# Refining a minibinder against a Bacillus cereus group DUF3862 protein

A tyrosine stood out among the small and polar side chains on the β-strands of this target, a DUF3862 domain-containing protein from the Bacillus cereus group. A 92-residue minibinder lay across those strands, touching them with its fourth and fifth helices.

Target sequence: MTKAEFEQIQNDMTYEEVVQIIGSEGKLTSESTVADYTTKLYTWKCEGGLGANANITFQNNRVQSKTQFGLE

Starting binder: MTLEELKELFREKMPDPVLEELLADPDYEAYFRAIITSPTAFQAARQRVMTKYLAELYEEEEEDLSEEAIARRQQFFVNLITYGTAAQRALQ

Modelled complex:
């Protein structure tokens, strides 16, 4: 994932829309469901410094937040 | 429901030493308080703690966490957000 791709990701996008922007699947690193609410954390390896990555949190298949470390 | 009753519910549902670390932090206390306050307050507080938690997980200067420890903290994160959303909805 590039910095430009990360910046295009917006709240309420679906996972499928995010994959279209990035061009690859994320790694599902964590998931939780309580009642009708499911939260999924996906991680992408990113271009940039050593260990650069991005984390995108989805709730009910919609982007809730995004965080990055080391992107350029 | 009182803030302390809500905190005890989270201690029961998510028994983890990380929870006690968060409860000592004003930003996370504000998250729990927002659950019982209003949908608007909750949405803002949730966004703040989601960003803070993940940034701090990867920003550790004295990092000694294994891959398993990182995965456990990530799982705690999604549990915290999911239980918080469910609790806020139930109290609405």
């Amino acid at each position: 994932m590039t910095k430009a791709e990360f910046e295009q990701i917006q709240n309420d996008m679906t996972y499928e829309e995010v994959v279209q922007i990035i061009g690859s699947e994320g790694k599902l690193t964590s998931e939780s469901t309580v009642a009708d609410y499911t939260t999924k954390l996906y991680t992408w390896k990113c271009e940039g410094g050593l260990g650069a990555n991005a984390n995108i949190t989805f709730q009910n298949n919609r982007v809730q937040s995004k965080t990055q470390f080391g992107l350029e | 429901m009182t803030l302390e009753e809500l905190k005890e519910l989270f201690r029961e549902k998510m028994p983890d030493p990380v929870l006690e670390e968060l409860l000592a932090d004003p930003d996370y206390e504000a998250y729990f308080r927002a659950i019982i306050t209003s949908p608007t307050a909750f949405q803002a507080a949730r966004q703040r703690v989601m960003t803070k938690y993940l940034a701090e997980l990867y920003e550790e200067e004295e990092e000694d966490l294994s891959e398993e420890a990182i995965a456990r903290r990530q799982q705690f994160f999604v549990n915290l957000i999911t239980y918080g959303t469910a609790a806020q909805r139930a109290l609405q």

The tyrosine, target Y37, met binder helix 5, as did target S30 to V34. Helix 4 reached target N55, T57, Q64 and T67. All structures and binding outcomes here were predictions, with no measured affinities behind them. Each design was built on and compared with the current lead, initially the starting binder. Residues belong to the binder unless marked as the target's.

1. R46Y and A55F left predicted binding about unchanged. On helix 4, R46 had hydrogen-bonded to target Q59 and Q64, whereas the tyrosine rested against target Q64 and S65. A55 had only grazed target T67, and the larger phenylalanine reached target F69. New packing may have offset the lost hydrogen bonds. Neither substitution was kept.

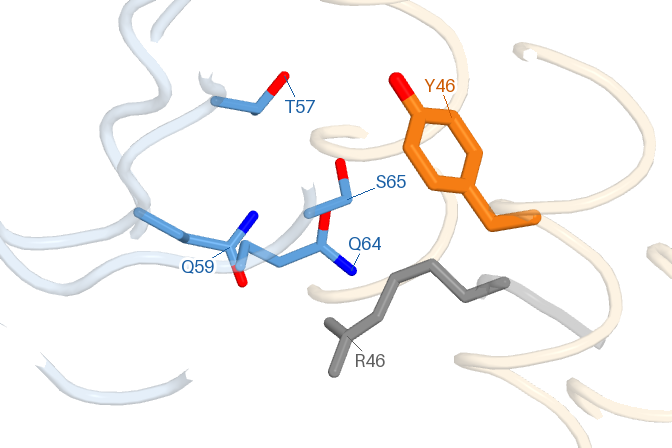
R46Y is shown with the old side chain in gray, the new one in orange, and target T57, Q59, Q64 and S65 in blue. The close-ups each come from a single predicted structure, whose polar contacts are dashed; the text counts only contacts that most of the models share.

2. With L54Q and T82H, computed binding went down sharply, and the pair was dropped. L54 had packed against target L41 and T67. On helix 5, T82 had nestled among target S32, T33, V34 and Y37 and hydrogen-bonded to target T39. No reliable complex emerged, so crowding by the histidine ring and loss of hydrophobic packing remained only possible causes.

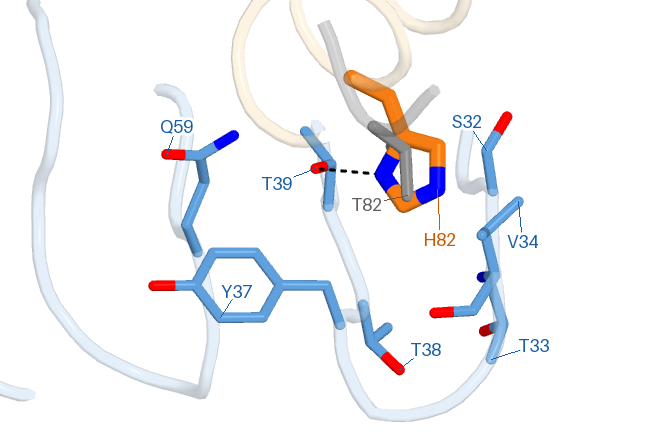
T82H is shown among target S32, T33, V34, Y37 and T39.

3. Y58G with T82Q was predicted to bind far worse and was discarded. The binder could not be placed with confidence. Glycine removed the side chain that had hydrogen-bonded to target N55 and may have loosened helix 4, while glutamine was perhaps too long for the threonine's niche.

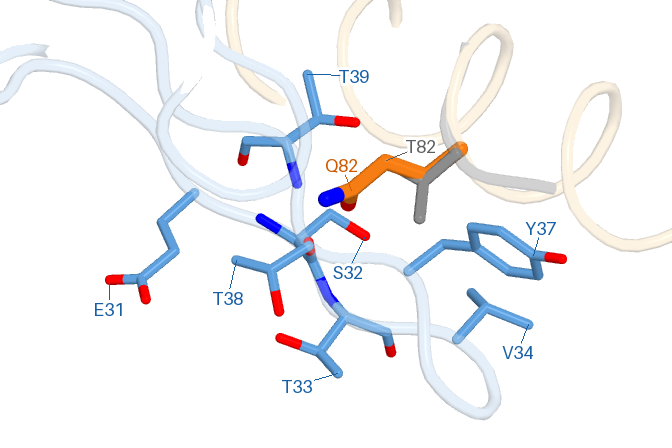
T82Q is overlaid on the current lead's pose, near target S32, V34, Y37 and T39.

4. L54M and T82R greatly reduced predicted binding, again leaving no trustworthy pose, and were not kept. Methionine is usually a mild replacement for leucine, so suspicion fell on the long, charged arginine in the space beside target V34 and T39, although it was not tested alone.

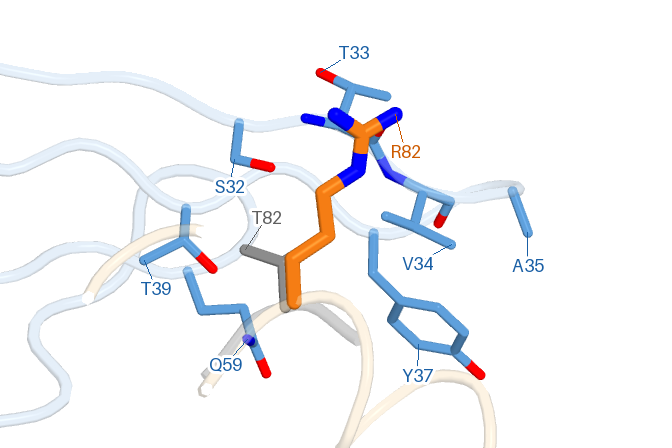
T82R is overlaid on the current lead's pose, near target S32, V34, Y37 and T39.

5. After R46M and T82S, predicted binding was essentially unchanged. Serine kept the hydrogen bond to target T39, still touched target S32 and V34, and added a bond to the backbone of target S32. M46 leaned on target Q64 without the arginine's hydrogen bonds. A small hydroxyl side chain therefore seemed sufficient at position 82, but the starting binder remained the current lead.

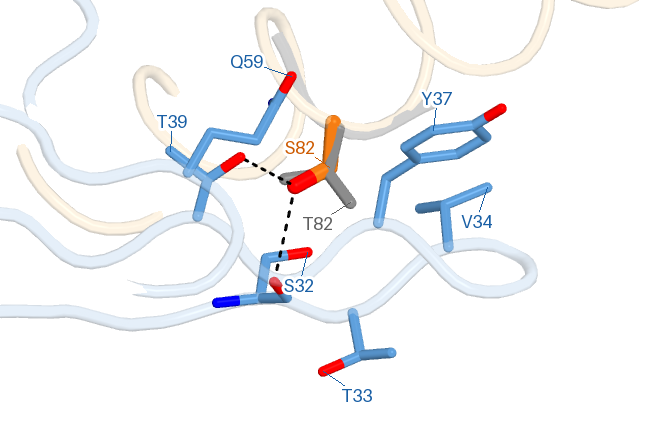
T82S is shown with target S32, V34, Y37 and T39.

6. I36L and R89K improved predicted binding, and this design became the current lead. Position 36, on helix 3, had no lasting target contact before or after. K89 still lay against target Y37 but lacked the arginine's hydrogen bond. Elsewhere, R46 traded its hydrogen bonds for packing on target Q64, Q47 moved its bond from the backbone of target Q64 to that of target K66, and M50 gained target N55. Helix 4 may have settled differently, but the contacts did not clearly explain the gain.

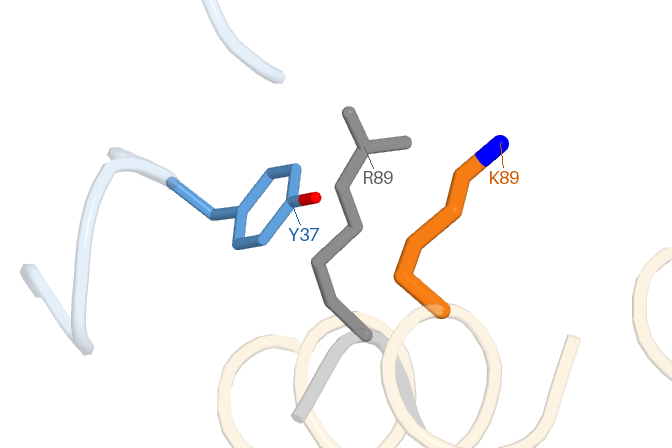
R89K is shown beside target Y37.

7. Computed binding went down with A55T and N79H, so both were set aside. In the current lead, A55 touched target F69, a contact that threonine did not hold. H79 preserved the asparagine's hydrogen bond to target S32, but M50 lost target N55, K66 and T67. The β-branched threonine may have disturbed the seating of helix 4.

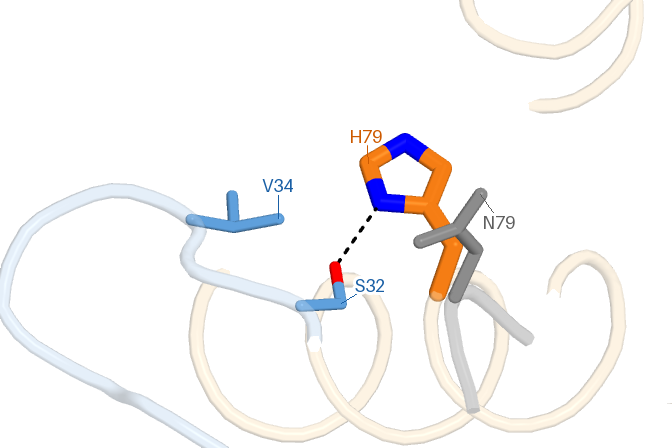
N79H is shown with target S32 and V34.

8. L54I, Y58F, Q74L and I81L made little difference to predicted binding and were not carried forward. I54 kept target N55 while exchanging target F69 for T67. F58, lacking a hydroxyl, lost the hydrogen bond to target N55. L74 packed against target L41, which glutamine had only brushed, whereas L81 gave up the isoleucine's close fit on target T39 and T57. Gains and losses may have cancelled.

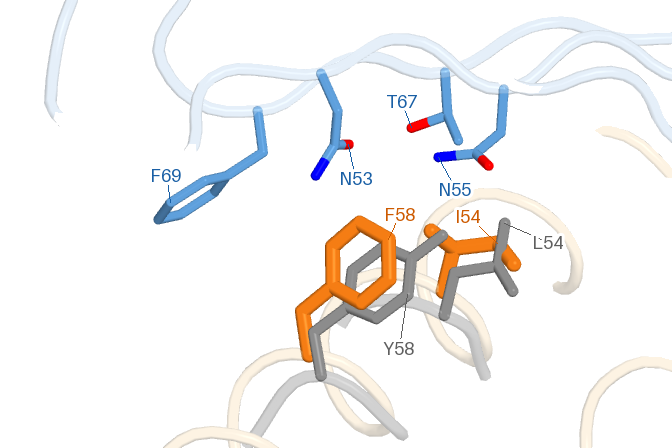
L54I and Y58F are shown with target N53, N55, T67 and F69.

9. The design carrying R46T and Q74R was predicted to bind better and took over as the current lead. Q74 had merely skimmed target T29, S30 and L41, but arginine lay against target T29 and L41. T46 largely withdrew from target Q64. The arginine's long aliphatic stem plausibly supplied useful packing, though the two substitutions were not separated.

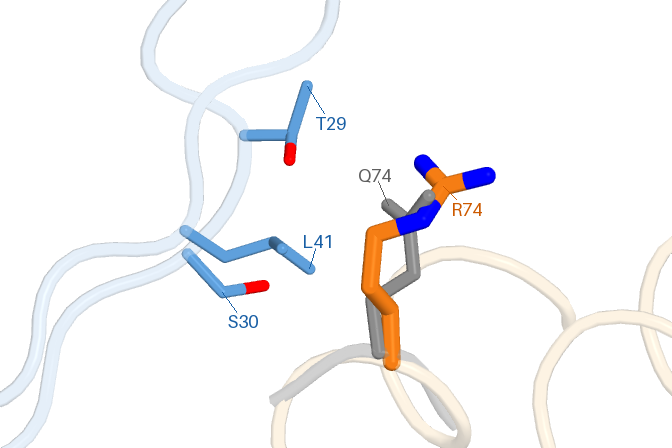
Q74R is shown with target T29, S30 and L41.

10. Q43H and N79I sent computed binding far down and were rejected. H43 retained the hydrogen bond to the backbone of target Q64 and added one to target N11. Isoleucine, however, could not replace the bond from N79 to target S32. M50 also lost target T57, and L54 lost target N55 and F69. These losses apparently outweighed the new contacts.

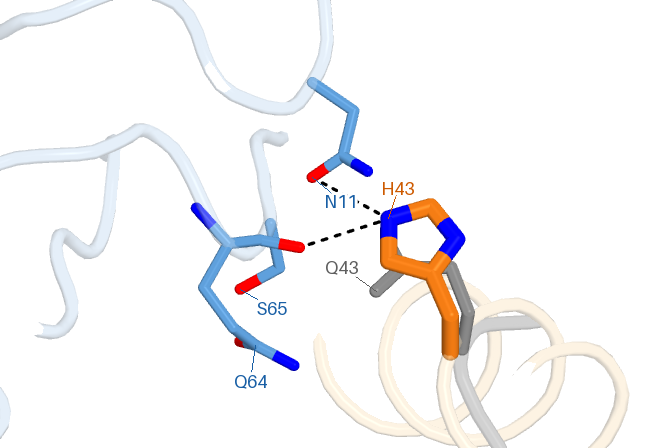
Q43H is shown with target N11, Q64 and S65.

11. With Y58N, D64G, Q75K and A86V, computed binding went up, and all four entered the current lead. K75 kept the glutamine's hydrogen bond to the backbone of target E31 and bonded to target S30 through its own backbone. V86 touched target V34, where alanine had touched both target V34 and Y37. Position 58 stayed marginal near target N53, and loop position 64 had no steady target contact. The added bond or a more accommodating glycine loop may have helped, but no single substitution could be credited.

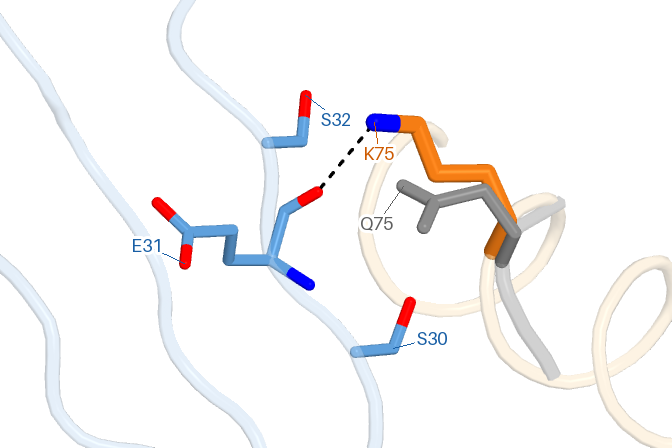
Q75K is shown with target S30, E31 and S32.

12. R74W, I81L, T82K and K89L reduced predicted binding severely and were abandoned. No dependable pose was found. The replaced residues had spanned helix 5's contacts from target T29 to Y37. As in every other design that enlarged T82, crowding near target T39 was a reasonable suspect.

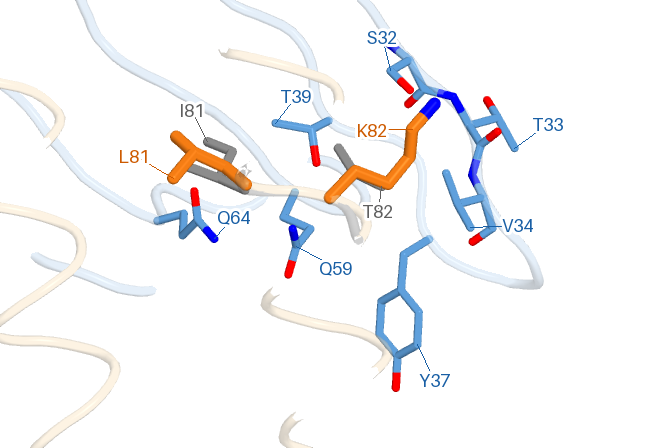
T82K and I81L are overlaid on the current lead's pose, near target V34, Y37, T39 and Q59.

13. Q47H, R74P, K75Q and V78M were together predicted to bind much worse, so the current lead stood. H47 bonded to target S65 instead of the backbone of target K66. Proline lost the packing on target T29 and L41 and may have distorted helix 5. Q75 lacked the bond to target S30, and M78 exchanged target S32 for K40. With both helices altered, the cause could not be assigned.

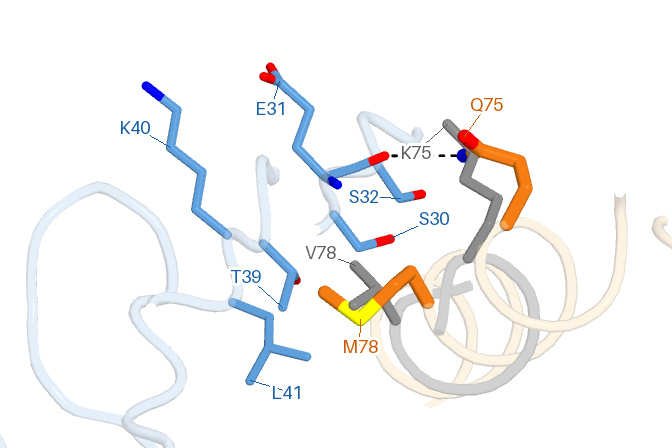
V78M and K75Q are shown with target S30, E31, S32, T39, K40 and L41.

14. Predicted binding held roughly steady with Q47Y, K75R, T85V and V86M, and none was adopted. Y47 lost the bond to the backbone of target K66 but bonded to target N11 and lay along target S65 and K66. R75 lost the bond to target E31. V85 preserved packing on target Y37 and Q59 without the threonine's hydrogen bond, and M86 added target Y37. Extra contact seemed to compensate for the missing bonds.

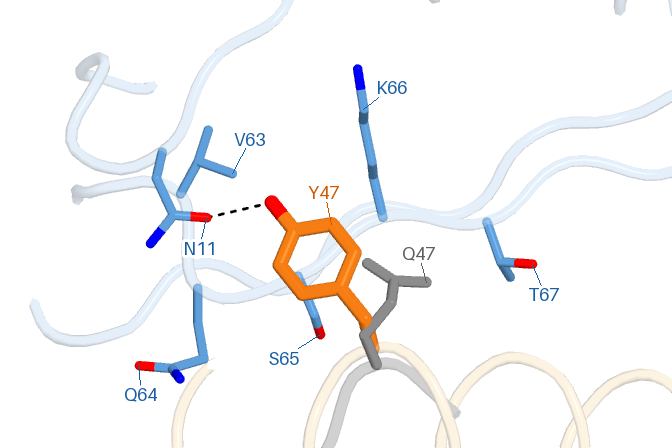
Q47Y is shown with target N11, Q64, S65 and K66.

15. Q43M and A55P brought computed binding down steeply and were discarded. Methionine could not make the glutamine's hydrogen bond to the backbone of target Q64. Both P55 and L54 lost touch with target F69, and T51 lost its bond to target T67. Proline lacks the amide hydrogen that a helix relies on, so it probably distorted helix 4.

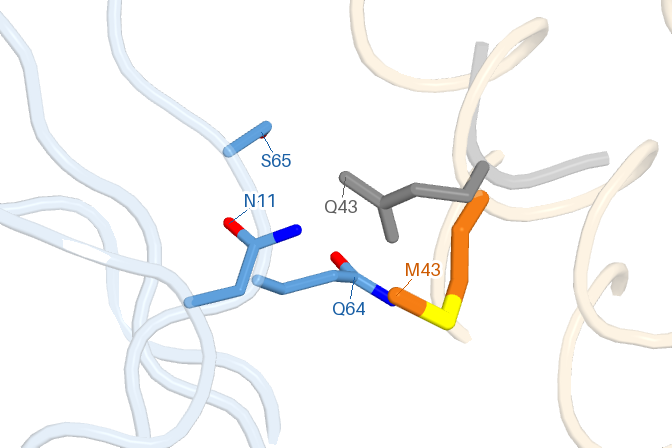
Q43M is shown with target N11, Q64 and S65.

16. Predicted binding was reduced by R74K and K89S, and neither was kept. K74 retained the positive charge and the contact with target L41 but no longer reached target T29. S89 still touched target Y37 and added a hydrogen bond to it. This hinted that reach mattered at position 74 beyond charge alone, although shortening K89 may have contributed.

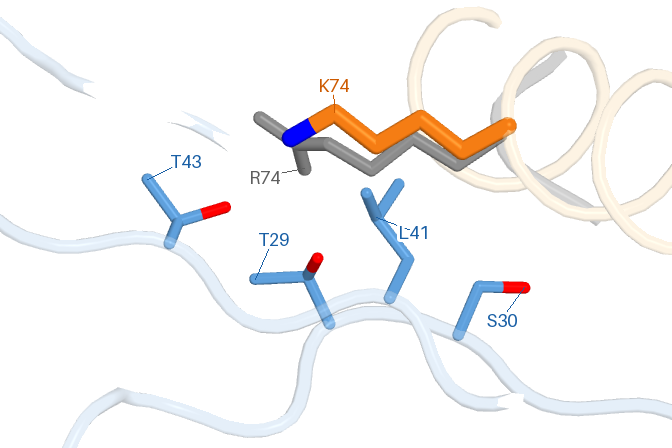
R74K is shown with target T29, S30, L41 and T43.

17. The combination of N58I, K75R, F77V and V78W was predicted to bind far worse and was dropped, having yielded no credible pose. N58 and F77 had scarcely met the target, and K75R had been tolerated in design 14. V78, by contrast, had been surrounded by target S30, E31, S32, T39 and L41, making the bulky tryptophan the likeliest cause.

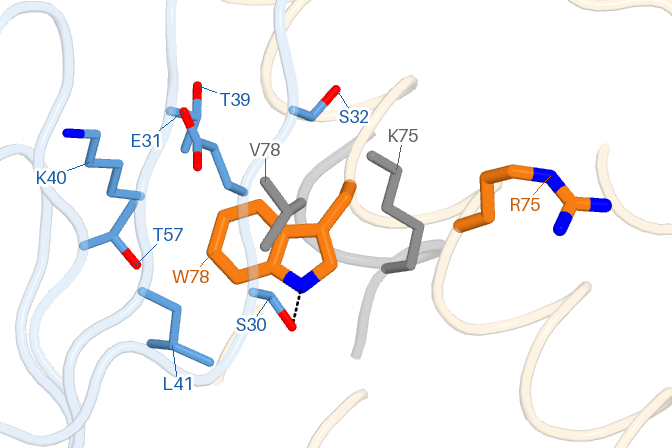
V78W and K75R are overlaid on the current lead's pose, near target S30, E31, S32, T39 and L41.

The best overall was design 11, which carried I36L, R46T, Y58N, D64G, Q74R, Q75K, A86V and R89K. It was predicted to bind far better than the starting binder, and its interface was modelled with confidence.

Final binder: MTLEELKELFREKMPDPVLEELLADPDYEAYFRAILTSPTAFQAATQRVMTKYLAELNEEEEEGLSEEAIARRRKFFVNLITYGTVAQKALQ

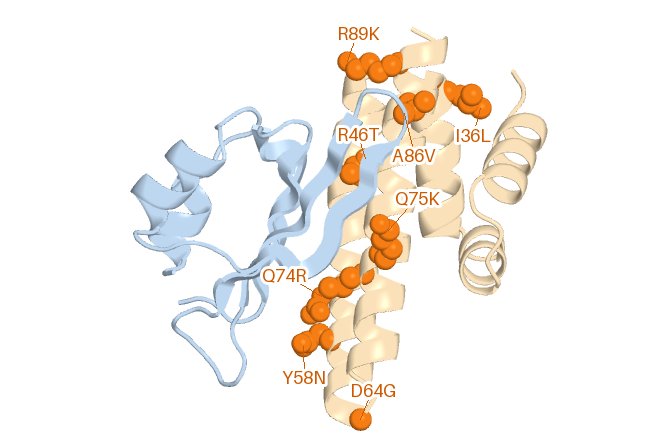
The whole final complex is shown with the target in pale blue, the binder in pale orange, and side chains that differ from the start as orange spheres.

Against this target, the predictions favored compact side chains in the middle of helix 5. Position 82 suited threonine or serine, with a hydroxyl for target T39, and position 78 suited valine. Around them, the favored design had a long arginine at 74 across target T29 and L41, hydrogen bonds from K75 and N79 to target S30 through S32, and I81 on target T39 and T57. Y83 and V86 covered target V34, while T85 and K89 met target Y37.

On helix 4, the predictions favored hydrophobic M50 spanning target N55 to T57 and S65 to T67, with L54 and A55 against target F69. Polar Q43, Q47 and T51 bonded along the target strand from Q64 to T67, while positions 46 and 58 appeared more permissive. Because substitutions always came in groups, the warnings were inferences: the predictions argued against larger residues at 78 or 82, proline in either contact helix, and nonpolar replacements that removed the hydrogen bonds at 43 or 79.